Engineer: The target is a DUF3006 domain-containing protein from Oscillospiraceae, possibly just one domain of it, and the binder is an antibody Fv.

Target sequence: MPEHNGKAGFVMTMILDRFEGDYAVLEISDETGSVLYKNLPADWLPEDAAEGDVLVKAEGRYAIDSYETEKRRAAAAEKLRAVQGEA

Starting Fv: VH: EVQLQQSGAELARPGASVKLSCKASGYTFTKHAMQWVKQRPGQGLEWIGAITPRSGNARYIQNFKGKATLTADKSSSTAYMQLSSLASEDSAVYYCARSSDDNYTEGLAYWGQGTSVTVSS VL: DIVMTQSPASLSMAIGEKVTIRCITSTDLLLDVNWYQQKPGEPPKLLISEAYTRAPGVPSRFSSSGYGTDFVFTIENMLSEDVADYYCLQTVQIPYTFGGGTKLEIK

Modelled complex:
């Protein structure tokens, strides 16, 4: 079990993994890369949310983190290019 | 400050329906789901369902499908729960609640004062 | 649906004693367990969110720990004002589900 030293807040990364019916499945990961999945109603997300978007919950609402989303997608594209075309 | 003001006590006969209200203030009503919780006298808490005011869509735990109907009126910032075909097991206090503003938590931080429903034969 | 098995159902403790309440879940919850206190005639009050984080104004004698399926809520040095019912709640998926509750009384 992870040890918690009483400090408020720790960083969790939320990614919209997929939609299943009228529910969204979020991939939640911690700083170590451990991953679990969370379900919530799709209409709790912004209407323009898409699979692969990085989400944040701020002021009690889910929102798309456009900066982190683009950063994540750019990193994934770089990694794929390196594997496919590294020759 | 977030406040949830619920309607007053209801006394009903078996087979009747009642409609409970939960008026929200201190936040943008359409930006947060409203959740409902049942508590029978001397017993524990039971989650009923949630409504998304922006869309009007509601979700329910299986036991309350067909029993409870959740609606929301955006113009009055009020959520409603109708209970149909009332029976003695529906006698309870009913709460509306909203999730915390804290990041990464869905904990229900804001609660109405509760509405007592008594079903008497 | 996720089953939350809370124990004990009731507990009598003396002032100053340590209170321990457990919730065991049917599914791995990571940190998505929340703890509530409810005094007679009042709505529930959120004490701890996400297994570890005390809500604003909650005294440090209240704590919780756990990860996955086994969660523990603790009151160090019980006070008379801690007489209440206590509940865990999972918020991993809808439908949300509460534990059965623990009635805490003074011995």
């Amino acid at each position: 079990m992870p040890e918690h030293n009483g400090k408020a807040g720790f960083v969790m990364t939320m990614i919209l993994d997929r939609f299943e019916g009228d529910y969204a499945v979020l991939e939640i990961s911690d700083e170590t890369g451990s991953v679990l999945y969370k379900n919530l109603p799709a209409d709790w997300l912004p209407e323009d949310a898409a699979e692969g978007d990085v989400l944040v919950k701020a002021e009690g609402r889910y929102a798309i983190d456009s900066y982190e989303t683009e950063k994540r997608r750019a990193a994934a594209a770089e990694k794929l290019r390196a594997v496919q075309g590294e020759a | 400050e977030v406040q949830l003001q619920q309607s007053g006590a209801e006394l009903a006969r078996p087979g009747a329906s009642v409609k409970l209200s939960c008026k929200a203030s201190g936040y943008t009503f359409t930006k947060h789901a409203m959740q409902w919780v049942k508590q029978r006298p001397g017993q524990g808490l039971e989650w009923i369902g949630a409504i998304t005011p922006r869309s009007g869509n509601a979700r329910y735990i299986q036991n309350f499908k067909g029993k409870a109907t959740l609606t929301a009126d955006k113009s009055s910032s009020t959520a409603y729960m109708q209970l149909s075909s009332l029976a003695s097991e529906d006698s309870a206090v009913y709460y509306c609640a909203r999730s915390s503003d804290d990041n990464y938590t869905e904990g229900l931080a804001y609660w109405g004062q509760g509405t007592s429903v008594t079903v008497s034969s | 649906d996720i089953v939350m098995t809370q124990s004990p159902a009731s507990l009598s403790m003396a002032i100053g004693e340590k209170v321990t309440i457990r919730c065991i879940t049917s599914t791995d919850l990571l940190l998505d367990v929340n703890w509530y206190q409810q005094k007679p005639g009042e709505p529930p009050k959120l004490l701890i969110s996400e297994a570890y984080t005390r809500a604003p104004g909650v005294p440090s004698r209240f704590s919780s720990s756990g990860y996955g399926t086994d969660f523990v809520f603790t009151i160090e040095n019980m006070l008379s004002e801690d007489v209440a019912d206590y509940y865990c709640l999972q918020t991993v998926q809808i439908p949300y589900t509460f534990g059965g509750g623990t009635k805490l009384e003074i011995k």

Where does it sit?

Analyst: Across strands carrying Leu36, Lys38 and Asn39, and a short helix with Asp43 and Trp44. These structures and outcomes all come from computation, with nothing measured. Numbering runs sequentially along each chain. Antibody residues are marked heavy or light, and the rest are the target's.

Engineer: Take heavy S100A and D101G with light Q93F. Heavy Ser100 skims Lys57 and Gly60, heavy Asp101 meets Glu59 and bonds backbone to backbone with Gly60, and light Gln93 touches Asn39.

Analyst: Predicted binding is reduced. The phenylalanine spans Tyr37 to Asn39, but the alanine has no lasting contact, the glycine loses the Gly60 bond, and light Ile94 leaves Trp44. Those losses may together outweigh the added packing.

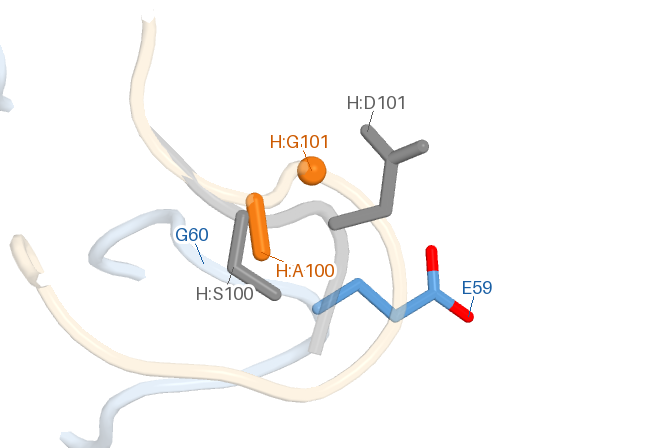
Heavy D101G and S100A near target Glu59 and Gly60, with the old binder laid onto the new pose, old side chains gray, new ones orange and target residues blue. Only one of the repeated predictions is pictured each time, with dashes for its possible hydrogen bonds; the text goes by what most predictions agree on, which may be fewer bonds.

Engineer: What about heavy S99E and Y104I with light L29K? Heavy Tyr104 lies against Met12 and Met14, hydrogen bonding to the Met12 backbone. Heavy Ser99 grazes Lys57 and Gly60, and light Leu29 grazes Leu36.

Analyst: Predicted binding is sharply reduced. Isoleucine adds Ile28 but has no hydroxyl for that bond, and neither new charge finds a salt bridge. The pose moves and heavy Thr52 loses Asp43, which probably contributes.

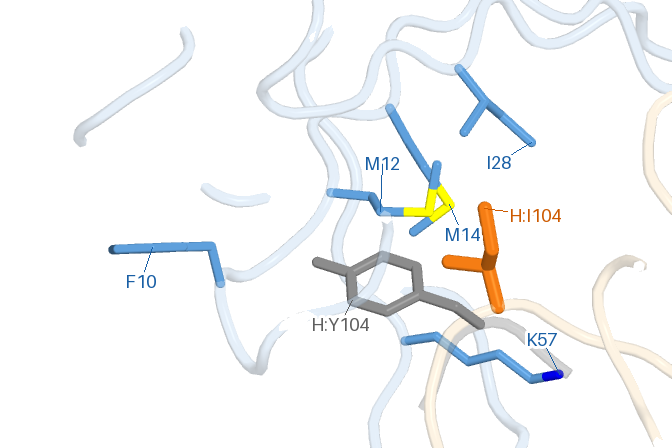
Heavy Y104I beside target Met12, Met14 and Ile28.

Engineer: And heavy D101T and N103G with light V92L? Heavy Asp101 has its Gly60 bond, heavy Asn103 brushes Lys57 to Glu59, and light Val92 rests on Lys38, its backbone paired with Asn39.

Analyst: Predicted binding is improved, and this variant becomes the baseline. Leucine keeps the valine's contacts, while both heavy positions are only loosely engaged. The likely benefit is a shifted pose: heavy Arg54 forms a salt bridge with Asp43, and heavy Thr52 and Ser55 reach Asp22. The Gly60 bond appears dispensable.

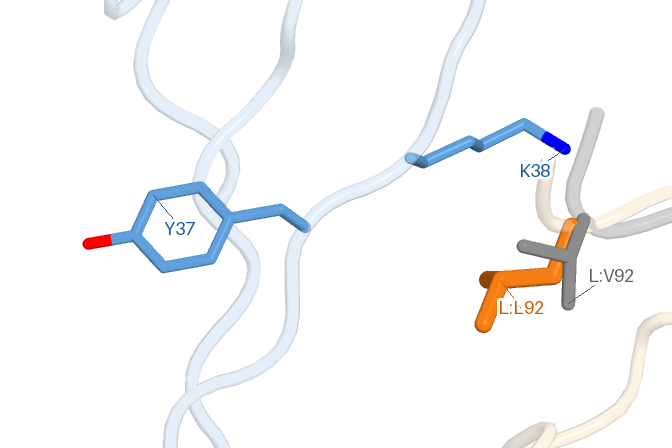
Light V92L beside target Tyr37 and Lys38.

Engineer: Consider heavy S99F, Y104G and E106D. In this pose heavy Ser99 touches Trp44, and heavy Tyr104 covers Glu59 and Gly60. Heavy Glu106 bridges Lys38 and Lys57 and contacts Trp44 and Tyr62.

Analyst: The swaps leave predicted binding reduced. Phenylalanine finds no partner beyond Trp44, glycine gives up the tyrosine's packing, and the shorter aspartate holds only Lys57. Lost contact surface is a plausible cause.

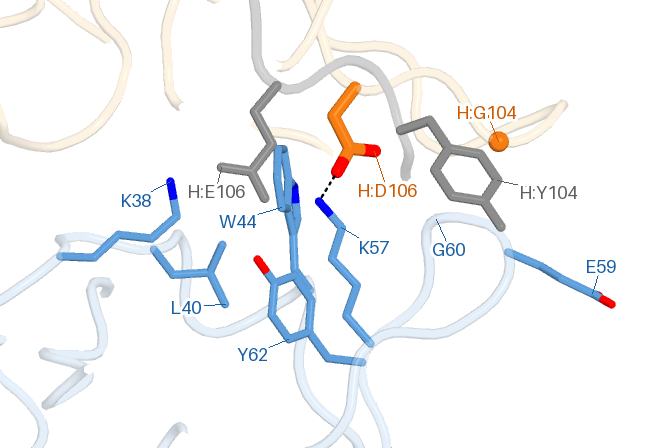
Heavy E106D and Y104G with target Lys38, Trp44, Lys57, Glu59 and Gly60.

Engineer: How about heavy S55G with light D28G and E50S? Heavy Ser55 hydrogen bonds to Asp22, light Asp28 leans on Leu36, and light Glu50 pairs with Lys57.

Analyst: Predicted binding is reduced. All three contacts fade, and the pose moves, costing heavy Arg54 its Asp43 bridge and heavy Asn57 its Asp22 bond. Trimming these side chains seems to release several polar anchors at once.

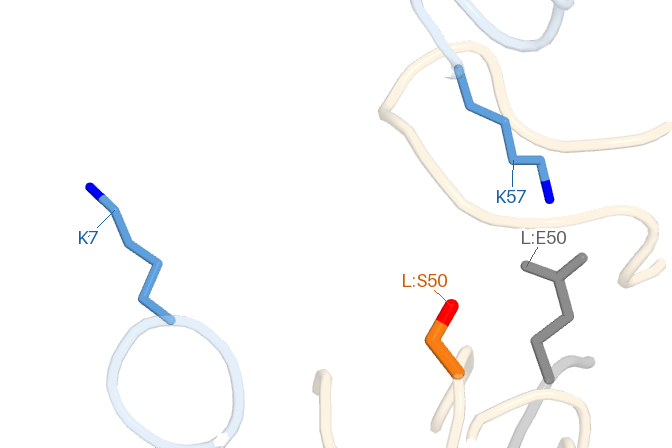
Light E50S near target Lys7 and Lys57.

Engineer: Suppose heavy E106D comes with heavy T52I and light L30F. Heavy Glu106 holds both lysines, heavy Thr52 touches Asp22, and light Leu30 sits on Met12, Ile28 and Leu36.

Analyst: That gives improved predicted binding and a new baseline. The phenylalanine covers the same hydrophobic patch and extends to Ser29, Asp30 and Ser34. Isoleucine adds Tyr23 and Pro41, while aspartate bridges only Lys38. Broader nonpolar packing probably explains the gain, though no swap is isolated.

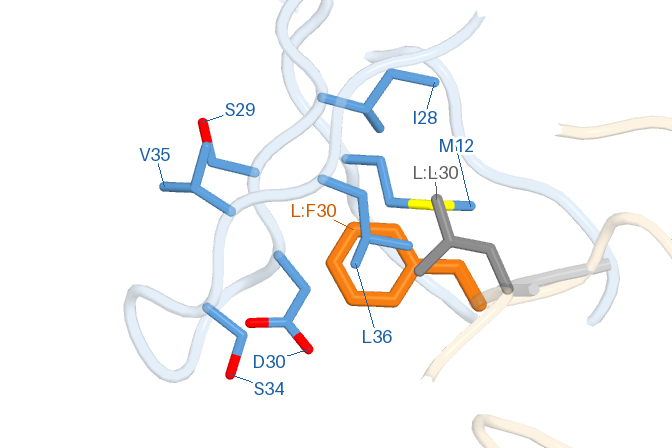
Light L30F among target Met12, Ile28, Ser29, Asp30, Ser34 and Leu36.

Engineer: What happens with heavy T30H and D106S plus light Q93N? Heavy Thr30 skims Asp43, heavy Asp106 has the Lys38 bridge, and light Gln93 bonds to the Tyr37 backbone.

Analyst: Predicted binding is essentially unchanged, so the baseline stays. Histidine remains peripheral, serine hydrogen bonds to Lys38, and asparagine keeps Tyr37 while adding bonds to Asn39. Neutral hydrogen bonds may compensate for the missing salt bridge.

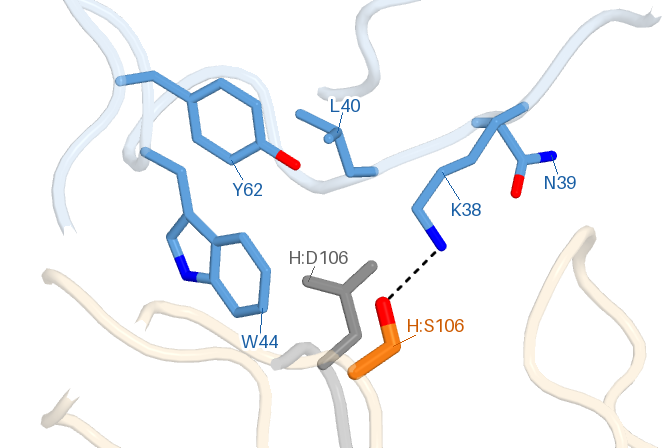
Heavy D106S near target Lys38 and Trp44.

Engineer: Take heavy D106T with light Y52L and I94A. Heavy Asp106 pairs with Lys38, light Tyr52 lies over Ala8 and Phe10, and light Ile94 contacts Tyr23 and Asn39.

Analyst: Here predicted binding is greatly reduced. Threonine has no stable partner, and leucine trades Ala8 for Lys7. Alanine keeps a backbone bond to Asn39 but loses the side-chain packing. Weakening three separate spots likely adds up.

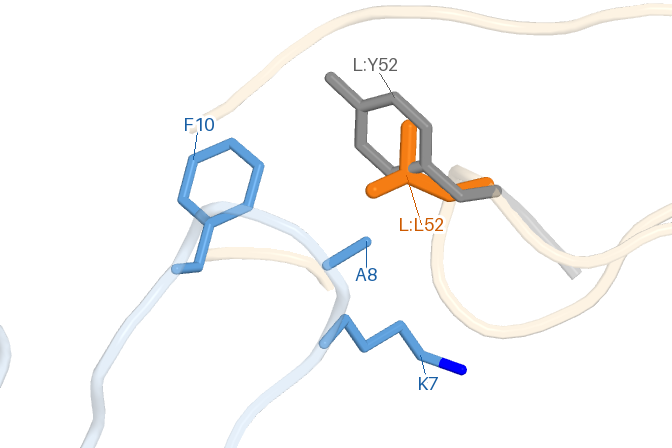
Light Y52L beside target Lys7, Ala8 and Phe10.

Engineer: And heavy A33P and T105G with light I94L? Heavy Ala33 just reaches Pro41, heavy Thr105 brushes Trp44 and Lys57, and light Ile94 sits against Tyr23 and Asn39.

Analyst: Predicted binding is improved, making this the baseline. Proline nestles against Pro41 and Trp44, and heavy Lys31 gains a bond to the Asp43 backbone. Leucine preserves the isoleucine's contacts, and glycine only grazes Lys57. The compact proline ring may suit that nonpolar corner, but the swaps share the credit.

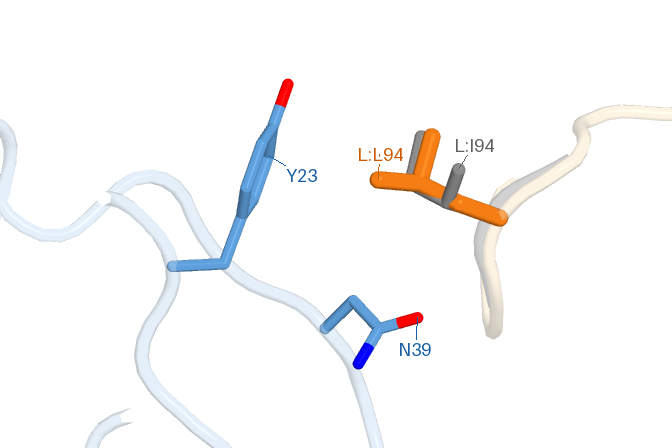
Light I94L beside target Tyr23 and Asn39.

Engineer: What of light D28F, Y52V and L94D? Light Asp28 touches Leu36, light Tyr52 covers Ala8 and Phe10, and light Leu94 meets Tyr23 and Asn39.

Analyst: Reduced predicted binding is the result. Phenylalanine still meets only Leu36, valine loses Phe10, and aspartate drops Asn39 and scarcely reaches Tyr23. Both target rings probably prefer more nonpolar cover.

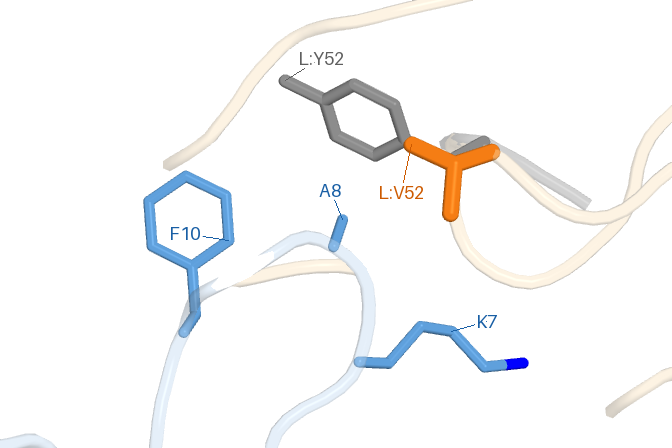
Light Y52V beside target Lys7, Ala8 and Phe10.

Engineer: Consider heavy D106E with light D28N and T53W. Heavy Asp106 contacts Lys38 and Trp44, light Asp28 rests on Leu36, and light Thr53 hydrogen bonds to Lys7.

Analyst: Predicted binding is about unchanged, and the baseline stands. The longer glutamate adds Lys57 and Tyr62, and asparagine keeps Leu36. Tryptophan forfeits the Lys7 bond, and light Tyr52 slips off Ala8, so gains and losses may cancel.

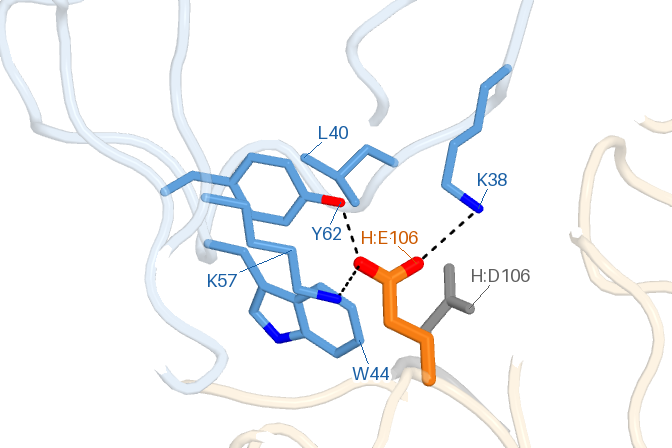
Heavy D106E with target Lys38, Trp44, Lys57 and Tyr62.

Engineer: How do heavy R54G and S99M with light L94F fare? Heavy Arg54 bridges Asp43, heavy Ser99 touches Trp44, and light Leu94 lies against Tyr23 and Asn39.

Analyst: Predicted binding is strongly reduced. Methionine and phenylalanine keep the old partners without adding any, while glycine removes the salt bridge. Heavy Lys31 loses Asp43 too, and heavy Asp106 leaves Trp44, suggesting a looser grip on the helix.

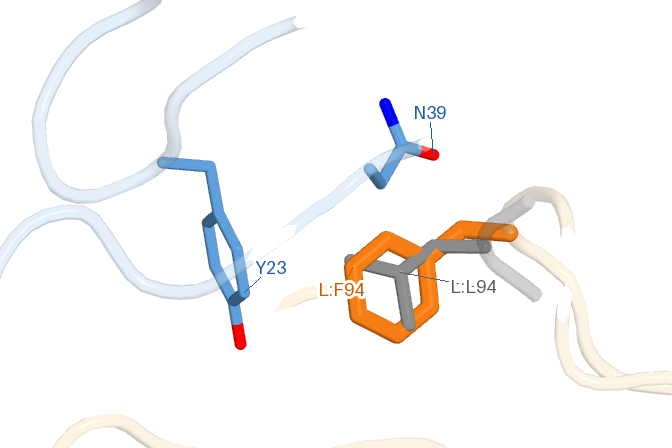
Light L94F beside target Tyr23 and Asn39.

Engineer: Suppose the swaps are light E50L, L94Y and Y96G. Light Glu50 bridges Lys7 and Lys57, light Leu94 has Tyr23 and Asn39, and light Tyr96 skims Asn39.

Analyst: Then predicted binding is reduced. The new tyrosine reaches Pro41 as well, but leucine and glycine hold no lasting contacts, and heavy Lys31 and His32 lose their bonds to the helix. Leaving two lysines without their acidic partner is a likely cost.

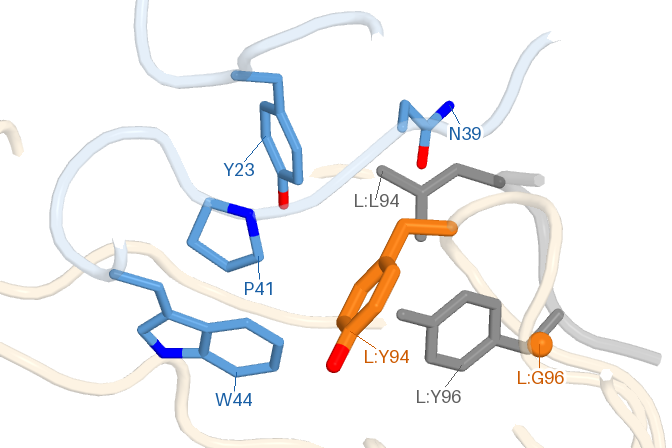
Light L94Y and Y96G near target Tyr23, Asn39, Pro41 and Trp44.

Engineer: And heavy P33Y with light E50D and T53D? Heavy Pro33 sits against Pro41 and Trp44, light Glu50 holds Lys7 and Lys57, and light Thr53 bonds to Lys7.

Analyst: Predicted binding is reduced by a wide margin. Neither aspartate properly engages a lysine, so charge alone seems insufficient without the right reach. Tyrosine keeps the proline's partners, but its bulk may explain why heavy Lys31 and His32 lose their hydrogen bonds.

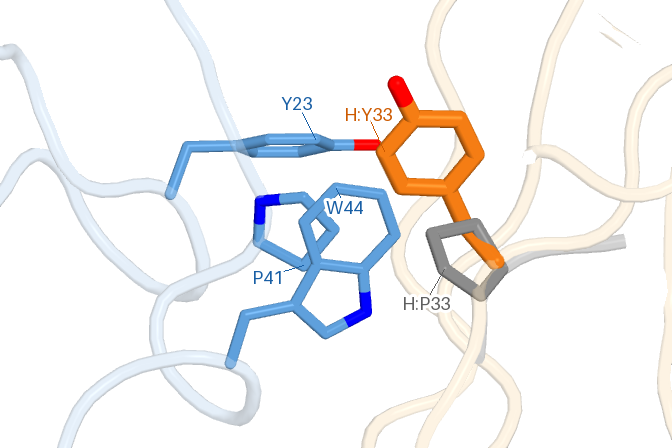
Heavy P33Y beside target Tyr23, Pro41 and Trp44.

Engineer: What about heavy I52K and N57K with light Q93F? Heavy Ile52 contacts Asp22 and Tyr23, heavy Asn57 bonds to Asp22, and light Gln93 bonds to the Tyr37 backbone.

Analyst: Predicted binding is severely reduced. Lysines might seem suited to Asp22, but the complex cannot be placed reliably, so there are no trustworthy contacts to explain the drop.

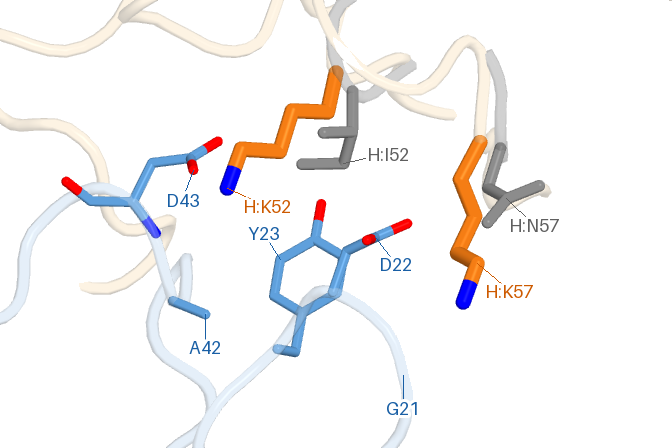
Heavy I52K and N57K laid onto the earlier design's pose, near target Asp22, Tyr23 and Asp43.

Engineer: Which design comes out best overall?

Analyst: The one carrying heavy A33P, T52I, D101T, N103G, T105G and E106D with light L30F, V92L and I94L. Its predicted binding is greatly improved over the start, and its interface is modelled with confidence.

Its sequence: VH: EVQLQQSGAELARPGASVKLSCKASGYTFTKHPMQWVKQRPGQGLEWIGAIIPRSGNARYIQNFKGKATLTADKSSSTAYMQLSSLASEDSAVYYCARSSTDGYGDGLAYWGQGTSVTVSS VL: DIVMTQSPASLSMAIGEKVTIRCITSTDLFLDVNWYQQKPGEPPKLLISEAYTRAPGVPSRFSSSGYGTDFVFTIENMLSEDVADYYCLQTLQLPYTFGGGTKLEIK

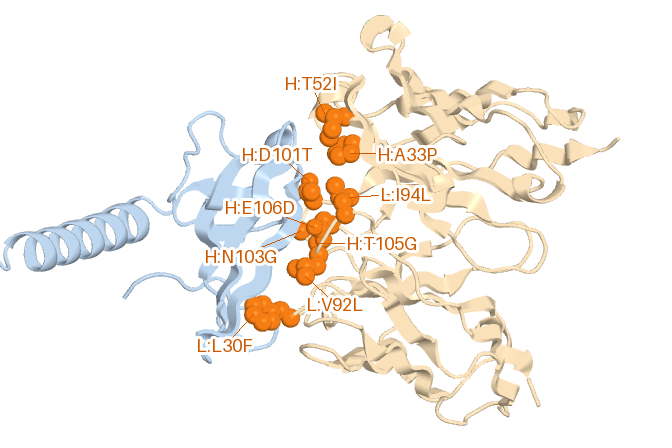
The whole final complex, with the target pale blue, the binder pale orange and side chains that differ from the start as orange spheres.

Engineer: So what does this target want from a binder?

Analyst: Since the swaps come in groups, each position's role is an inference. The predictions favor aromatic cover from light Phe30 over Met12, Ile28 and Leu36, and from light Tyr52 over Phe10. They favor aliphatic side chains at heavy 52 and light 94 around Tyr23, leucine at light 92 by Lys38, and proline at heavy 33 against Pro41 and Trp44.

Around that packing, they favor heavy Arg54 for Asp43, heavy Ser55 and Asn57 for Asp22, and light Glu50 for Lys7 and Lys57. Lys38 pairs with light Asp32 and heavy 106, where aspartate, glutamate or serine appears acceptable. They weigh against shortening or neutralizing light Glu50, stripping the polar anchors, enlarging heavy Ser99, putting lysines at heavy 52 and 57, and placing tiny, acidic or aromatic side chains at light 94.